User: The target is an HTH DNA binding protein: MARMGRNARPVSKATKALAEAIREAQGAANLSGAELARRAGIPYSSFRKIREGEVTISWEQIRMIVAALGIDATDLVTRAEEIEDGFSR

The starting minibinder is: FEGLPYSVRMSILRSMFRDGIRRLEELEKEGPGNEEEIEEINRMLQMILEAMEEVEEEEEEEEEEEEQ

Here is the predicted structure of the unmutated complex.
């Protein structure tokens, strides 16, 4: 995959919206970023990049995060869709 | 698909993603025995996420060209 080295590119609107939805869910769960990353089994450095929207998130990472938060993946995705729709306004 | 507006393409991908998640949850509630289908759905969901990124990248390129 010749395009995997594009870490310096701006992240997409979809990635930013999903990262924001994750930040909202973390706050609602009253968990620190370190605690959420530990519960999800994701290295903190990777989790920080995901939360800040610096990298695209994989489905596996989404699944780990929602399990750690105790929410449904559909709830997270629905919230991300709403956030992204607000960007288009 | 490529001829559709950004918002329509993203709406289709989000719908497919949500339906895939719902199906995955149904299989997990059935208990053991669905591991192969669960794995297939996990792969499909990853592919949908990658397709969303491609659609967004294409939209950004089109916007840059129009501004010139």
């Amino acid at each position: 995959m010749a395009r995997m080295g594009r870490n310096a590119r701006p992240v997409s609107k979809a990635t930013k919206a999903l990262a924001e939805a994750i930040r909202e869910a973390q706050g609602a769960a009253n968990l620190s970023g370190a605690e959420l990353a530990r519960r999800a089994g994701i290295p903190y450095s990777s989790f920080r990049k995901i939360r800040e929207g610096e990298v695209t998130i994989s489905w596996e990472q989404i699944r780990m995060i929602v399990a750690a938060l105790g929410i449904d993946a559909t709830d997270l995705v629905t919230r991300a869709e709403e956030i992204e729709d607000g960007f288009s306004r | 698909f490529e001829g559709l507006p950004y918002s329509v393409r993203m709406s289709i991908l989000r719908s497919m993603f949500r339906d895939g998640i719902r199906r995955l949850e149904e299989l997990e509630k059935e208990g053991p025995g669905n591991e192969e289908e669960i794995e297939e759905i996990n792969r499909m969901l990853q592919m949908i996420l990658e397709a969303m990124e491609e659609v967004e990248e294409e939209e950004e390129e089109e916007e840059e060209e129009e501004e010139q």

Reply: All structures and binding effects here are computed predictions, not laboratory measurements.

User: What do binder substitutions F17→V and L45→Y do? Both original residues touch target W59, and F17 also meets target V77.

Reply: Predicted affinity falls sharply from the start, with no reliable pose. Valine may underfill the space beside W59, or tyrosine may crowd it.

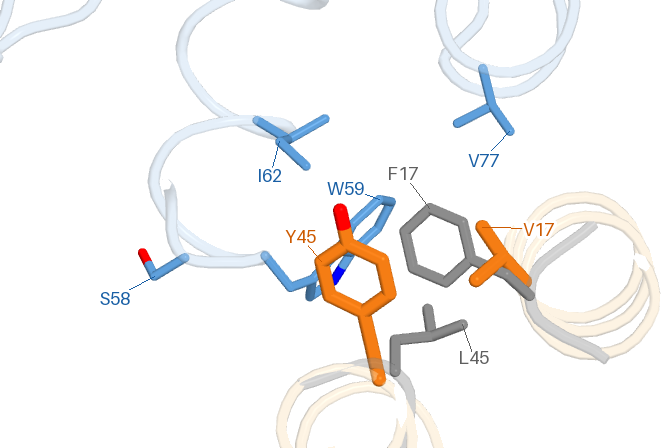
F17→V and L45→Y overlaid on the earlier pose near target W59 and V77, with old side chains gray, new ones orange and target residues blue. These views use one predicted model apiece and draw its polar contacts as dashes; the text goes by what most predictions agree on, which may be fewer bonds.

User: And F17→I with R18→N? Binder R18 hydrogen-bonds to target T78 and forms a salt bridge with E81.

Reply: This is predicted to bind far worse than the start, and its placement is uncertain. Losing the aromatic ring, the positive charge or both could be responsible.

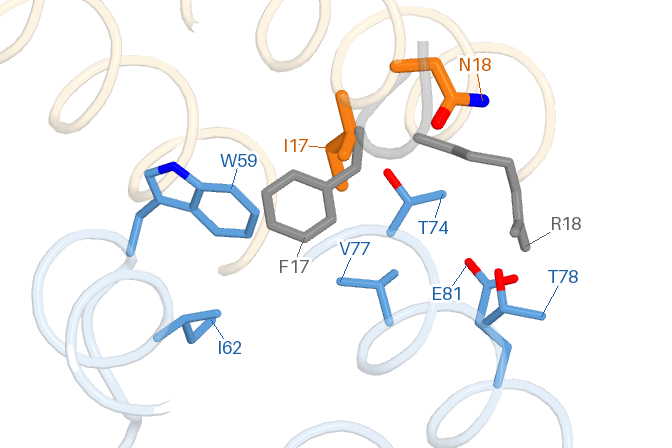
F17→I and R18→N near target W59, V77, T78 and E81.

User: What about I21→Y and E57→R? I21 rests against target W59, A73 and T74; E57 has no steady partner.

Reply: The pair comes out far behind the start in the prediction, without a dependable pose. Tyrosine may be too bulky for isoleucine's niche.

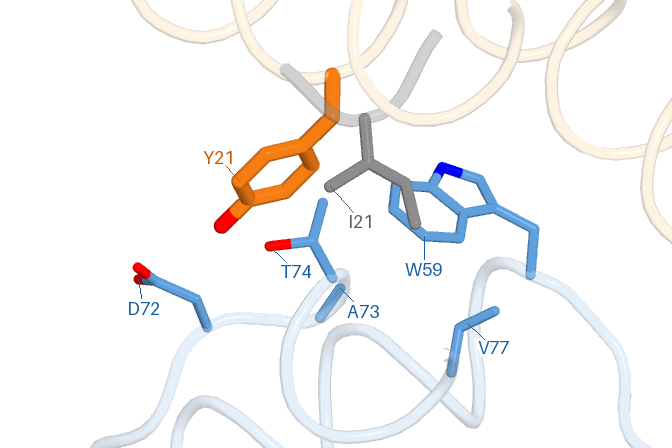
I21→Y near target W59, A73 and T74.

User: And M10→W with L49→Y? M10 grazes target A14 and E84, while L49 lies against target S58 and W59.

Reply: Predicted binding is much weaker than at the start. No clear arrangement emerges, though either larger ring might obstruct the fit.

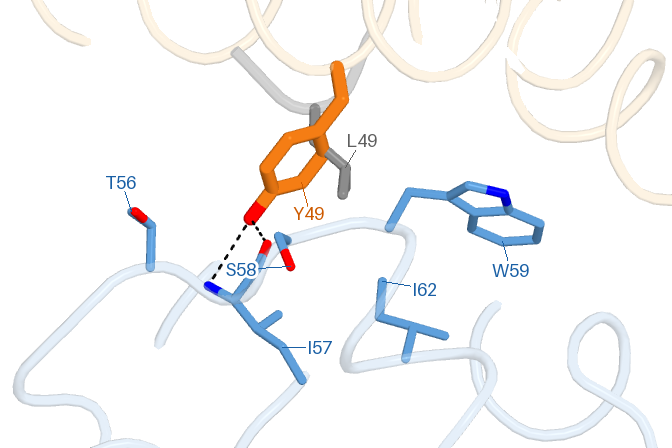
L49→Y near target S58, W59 and I62.

User: How do R18→P and L45→F fare, replacing partners of target T78, E81 and W59?

Reply: They are predicted to weaken binding greatly, leaving the pose unresolved. Proline removes the charge and probably distorts the binder's first helix, so phenylalanine's effect is unclear.

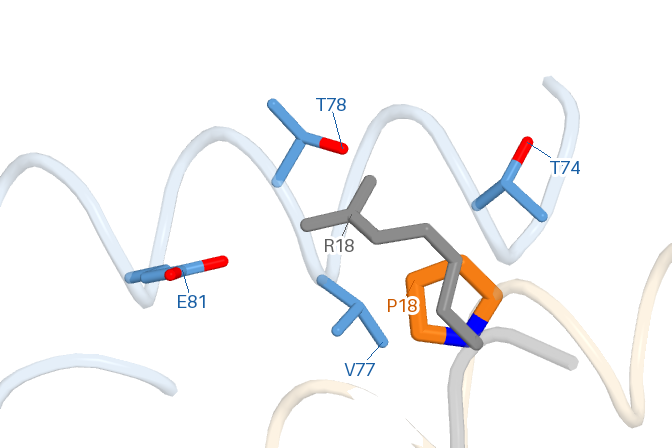
R18→P overlaid on the earlier pose near target T78 and E81.

User: What about R14→E with R18→H? R14 touches target E81 and pairs with E84; R18 pairs with E81.

Reply: Predicted affinity falls steeply, so the start remains the best design so far. There is no trustworthy pose, but replacing two positive charges with an acid and a mostly neutral histidine probably suits this acidic patch poorly.

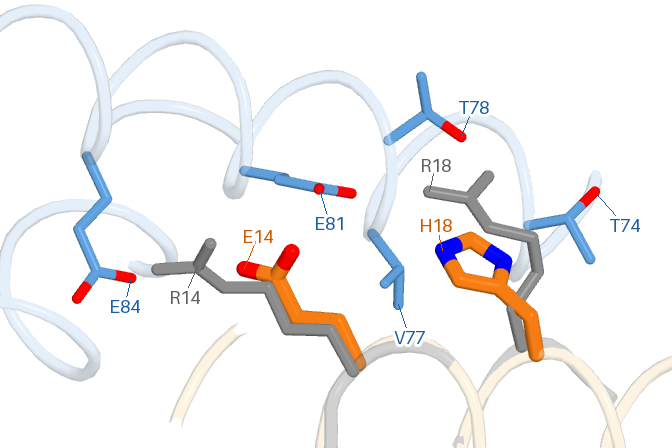
R14→E and R18→H overlaid on the earlier pose near target E81 and E84.

User: And R18→K with E56→S? Binder E56 touches target S12 and K13, hydrogen-bonds to K13's backbone and sits near target E84.

Reply: Predicted affinity rises, and both substitutions carry forward. K18 keeps the bonds to target T78 and E81 and adds contact with V77. S56 hydrogen-bonds to target E84 and the backbone of K13 and A14, plausibly turning repulsion into attraction. Binder R14 and E60 also engage target D85 and K13, respectively.

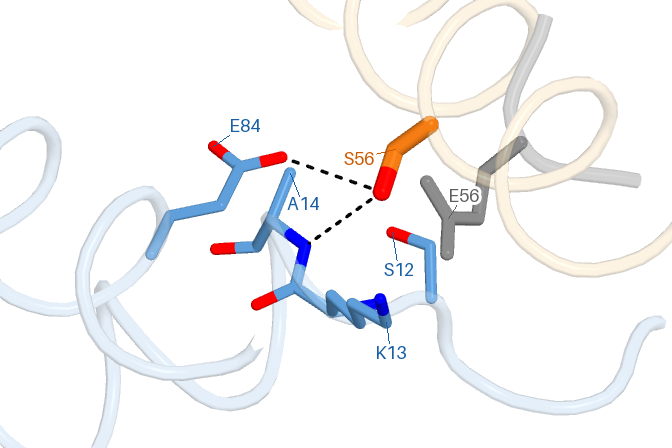
E56→S near target K13, A14 and E84.

User: From there, what do D19→T and S56→E do? D19 has no steady contact; S56 makes those hydrogen bonds.

Reply: This step is predicted to bind worse than the best design so far. E56 again touches target S12 and K13 near negatively charged E84, and binder E60 loses K13. That suggests serine contributed to the earlier gain, although position 19 changes too.

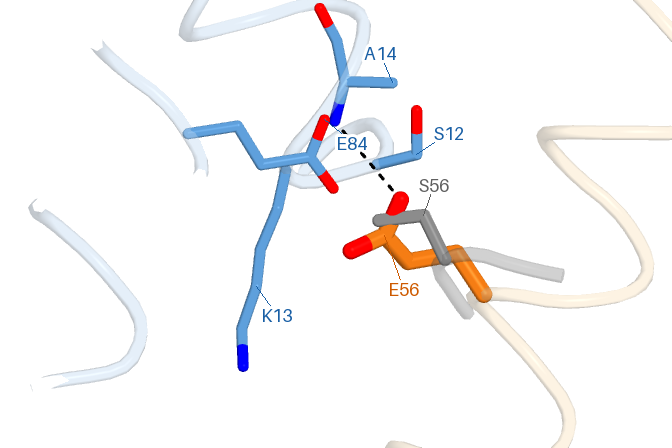
S56→E near target S12, K13 and E84.

User: How about F17→W with E59→Q? F17 sits against target W59 and V77; binder E59 lacks a steady partner.

Reply: Predicted binding is weaker. W17 keeps both contacts and reaches target I62, but binder L49 loses I62, and S56 loses its bonds to target A14 and E84. The larger ring may shift the binder's second helix.

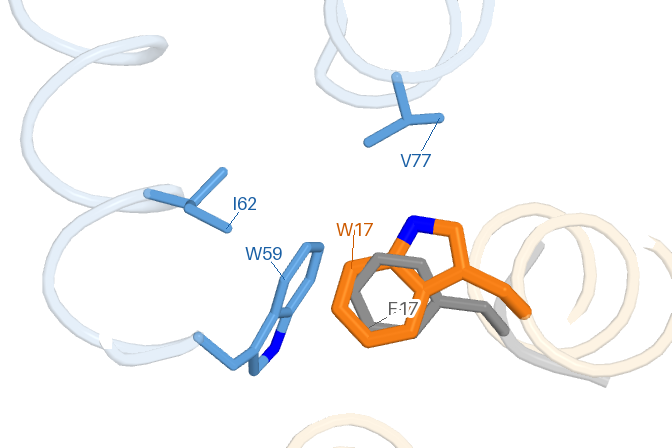
F17→W near target W59, I62 and V77.

User: And Y6→L with E57→L? Y6 hydrogen-bonds to target E84, and E57 now brushes target S12.

Reply: These are predicted to strengthen binding greatly, and both are kept. L6 has no steady contact, while L57 settles against target S12. Binder N42 gains a hydrogen bond to target R63, though binder E59 approaches like-charged target E84. Nonpolar packing at 57 may help, but the contacts don't fully explain so large a gain, and neither substitution is tested alone.

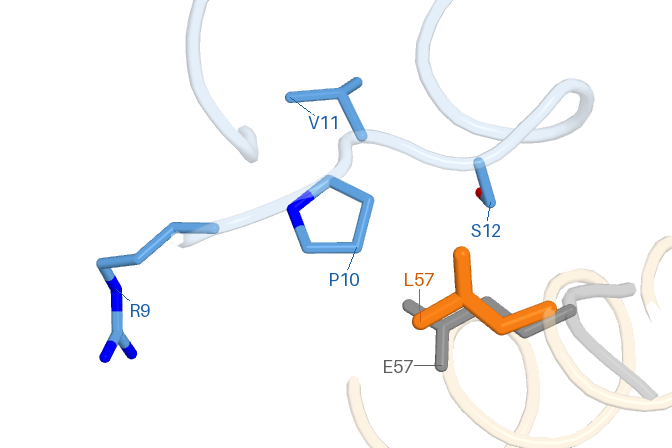
E57→L near target P10, V11 and S12.

User: What about R14→H and E60→Q? R14 touches target E81 and bridges to E84 and D85; E60 contacts target S12 and K13.

Reply: The variant comes out behind the best design so far in the prediction. H14 still touches E81 and hydrogen-bonds to E84, while Q60 holds on to K13. The two lost salt bridges are the likelier cost.

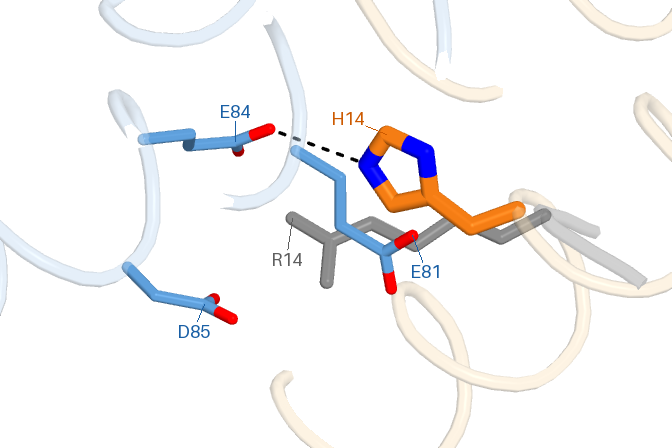
R14→H near target E81, E84 and D85.

User: And L57→K with E60→R? Both current residues touch target S12, and E60 bonds to the backbone of target K13.

Reply: Predicted affinity falls. K57 only skims target P10 and S12, R60 bonds to the backbone of target V11 instead, and binder E53 loses part of its hold on S12. Added positive charge may be unwelcome near target R9 and K13.

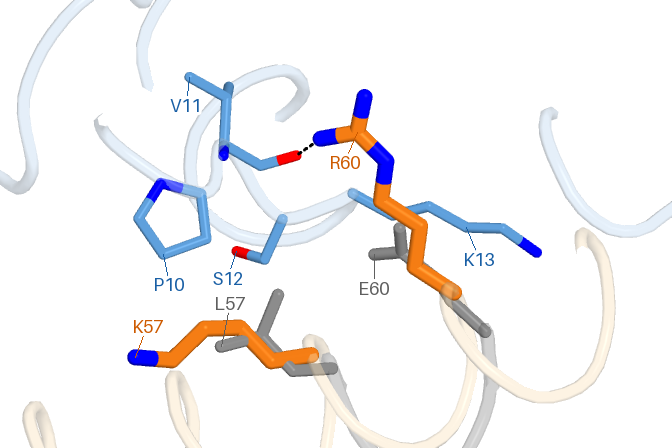
L57→K and E60→R near target P10, V11, S12 and K13.

User: How do Q46→M and L57→I fare? Q46 touches target S58 and hydrogen-bonds to W59's backbone; L57 touches target S12.

Reply: They are predicted to weaken binding. I57 still meets S12, and M46 leans on W59 without the hydrogen bond. Losing that polar anchor is a plausible cause, though isoleucine also favors helices less than leucine.

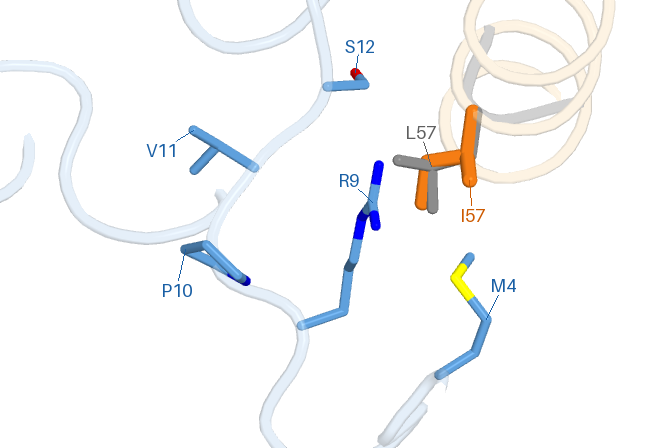
L57→I near target P10, V11 and S12.

User: What about E25→K and E67→N? Neither glutamate has a steady target contact.

Reply: Predicted binding is stronger, and both join the best design so far. K25 forms a salt bridge with target D72, while N67 has no steady partner. Binder K18 replaces I21 against target T74, and N42 and E60 lose target R63 and S12, respectively. The new charge pair probably explains the gain.

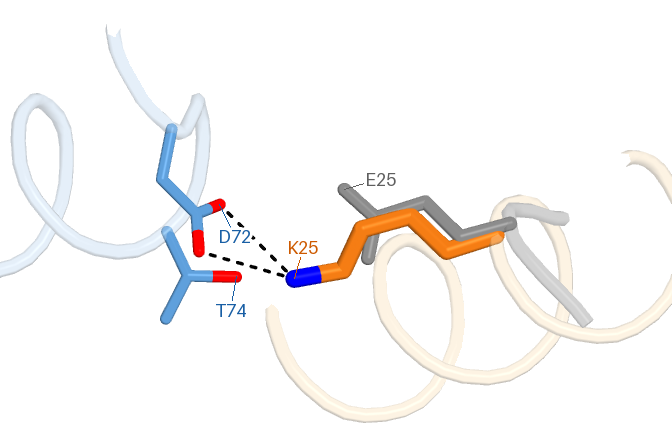
E25→K near target D72 and T74.

User: And F17→Y with E53→D? F17 touches target W59 and V77; E53 hydrogen-bonds to target S12 and T15 and lies against S12 and T56.

Reply: This is predicted to bind worse, despite a new salt bridge from binder E28 to target R63. Y17 keeps the ring's contacts. D53 retains the side-chain hydrogen bonds but loses the packing and a bond to S12's backbone, so aspartate may be too short.

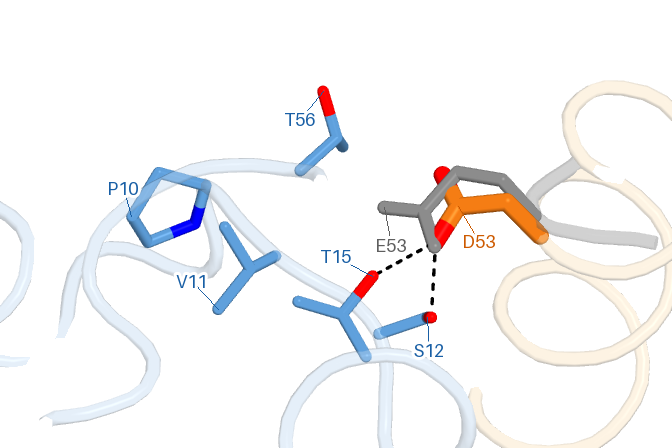
E53→D near target S12, T15 and T56.

User: What do E50→D and E62→A do, where neither residue steadily touches the target?

Reply: Predicted affinity is about unchanged, and they are not kept. Binder E60 regains target S12, but neither new residue finds a partner, which probably explains the indifference.

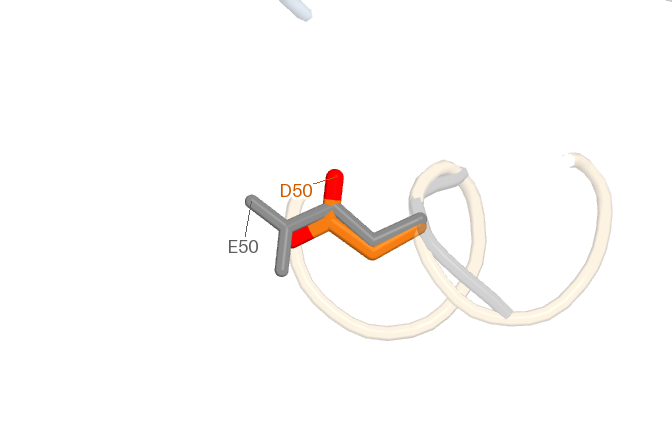
E50→D, with no target residue close enough to draw.

User: And K25→Y with L49→Y? K25 pairs with target D72; L49 contacts target S58, W59 and I62.

Reply: The pair comes out behind in the prediction. Y25 touches D72 and bonds to the backbone of target A73, without a salt bridge. Y49 meets target L18 and I62 but leaves S58 and W59, and binder E53 loses its hydrogen bonds to target S12. Lost charge pairing and added bulk could both contribute.

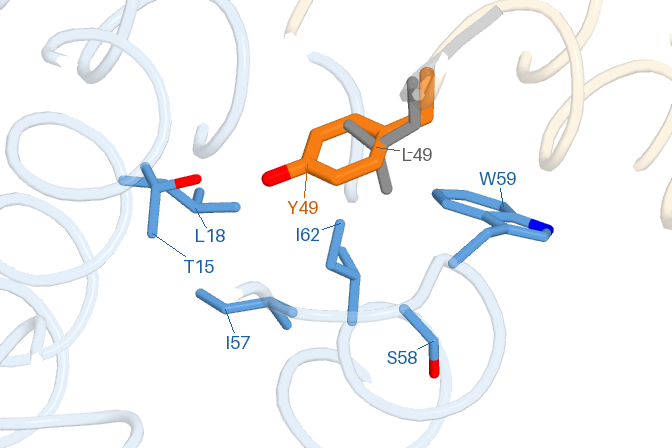
L49→Y near target L18, W59 and I62.

User: Which design is best overall?

Reply: The one carrying Y6→L, R18→K, E25→K, E56→S, E57→L and E67→N, which has a confidently modelled interface and is predicted to bind far better than the start: FEGLPLSVRMSILRSMFKDGIRRLKELEKEGPGNEEEIEEINRMLQMILEAMEEVSLEEEEEEEEENQ

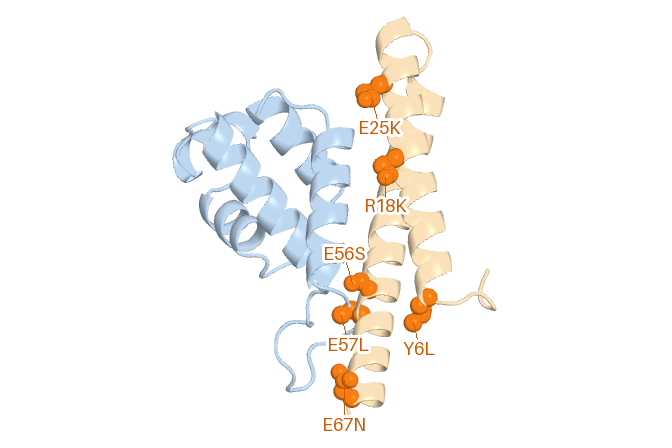
The final complex, with the target pale blue, the binder pale orange and side chains that differ from the start as orange spheres.

User: What does this target want from a binder?

Reply: Substitutions come in pairs here, so individual preferences are inferred. The predictions favor a snug hydrophobic cluster of binder F17, I21, L45 and L49 around target W59, edged by hydrogen bonds from N42 and Q46. They favor positive side chains along the first helix: R14 for target E84 and D85, K18 for E81, and K25 for D72. Facing target S12 to T15, they favor glutamate's reach at binder positions 53 and 60, a small polar serine at 56 and leucine at 57.

They argue against shrinking or enlarging the cluster's residues, removing those positive charges, putting proline in the first helix, placing an acid at 56 beside target E84, or making 57 and 60 both positive.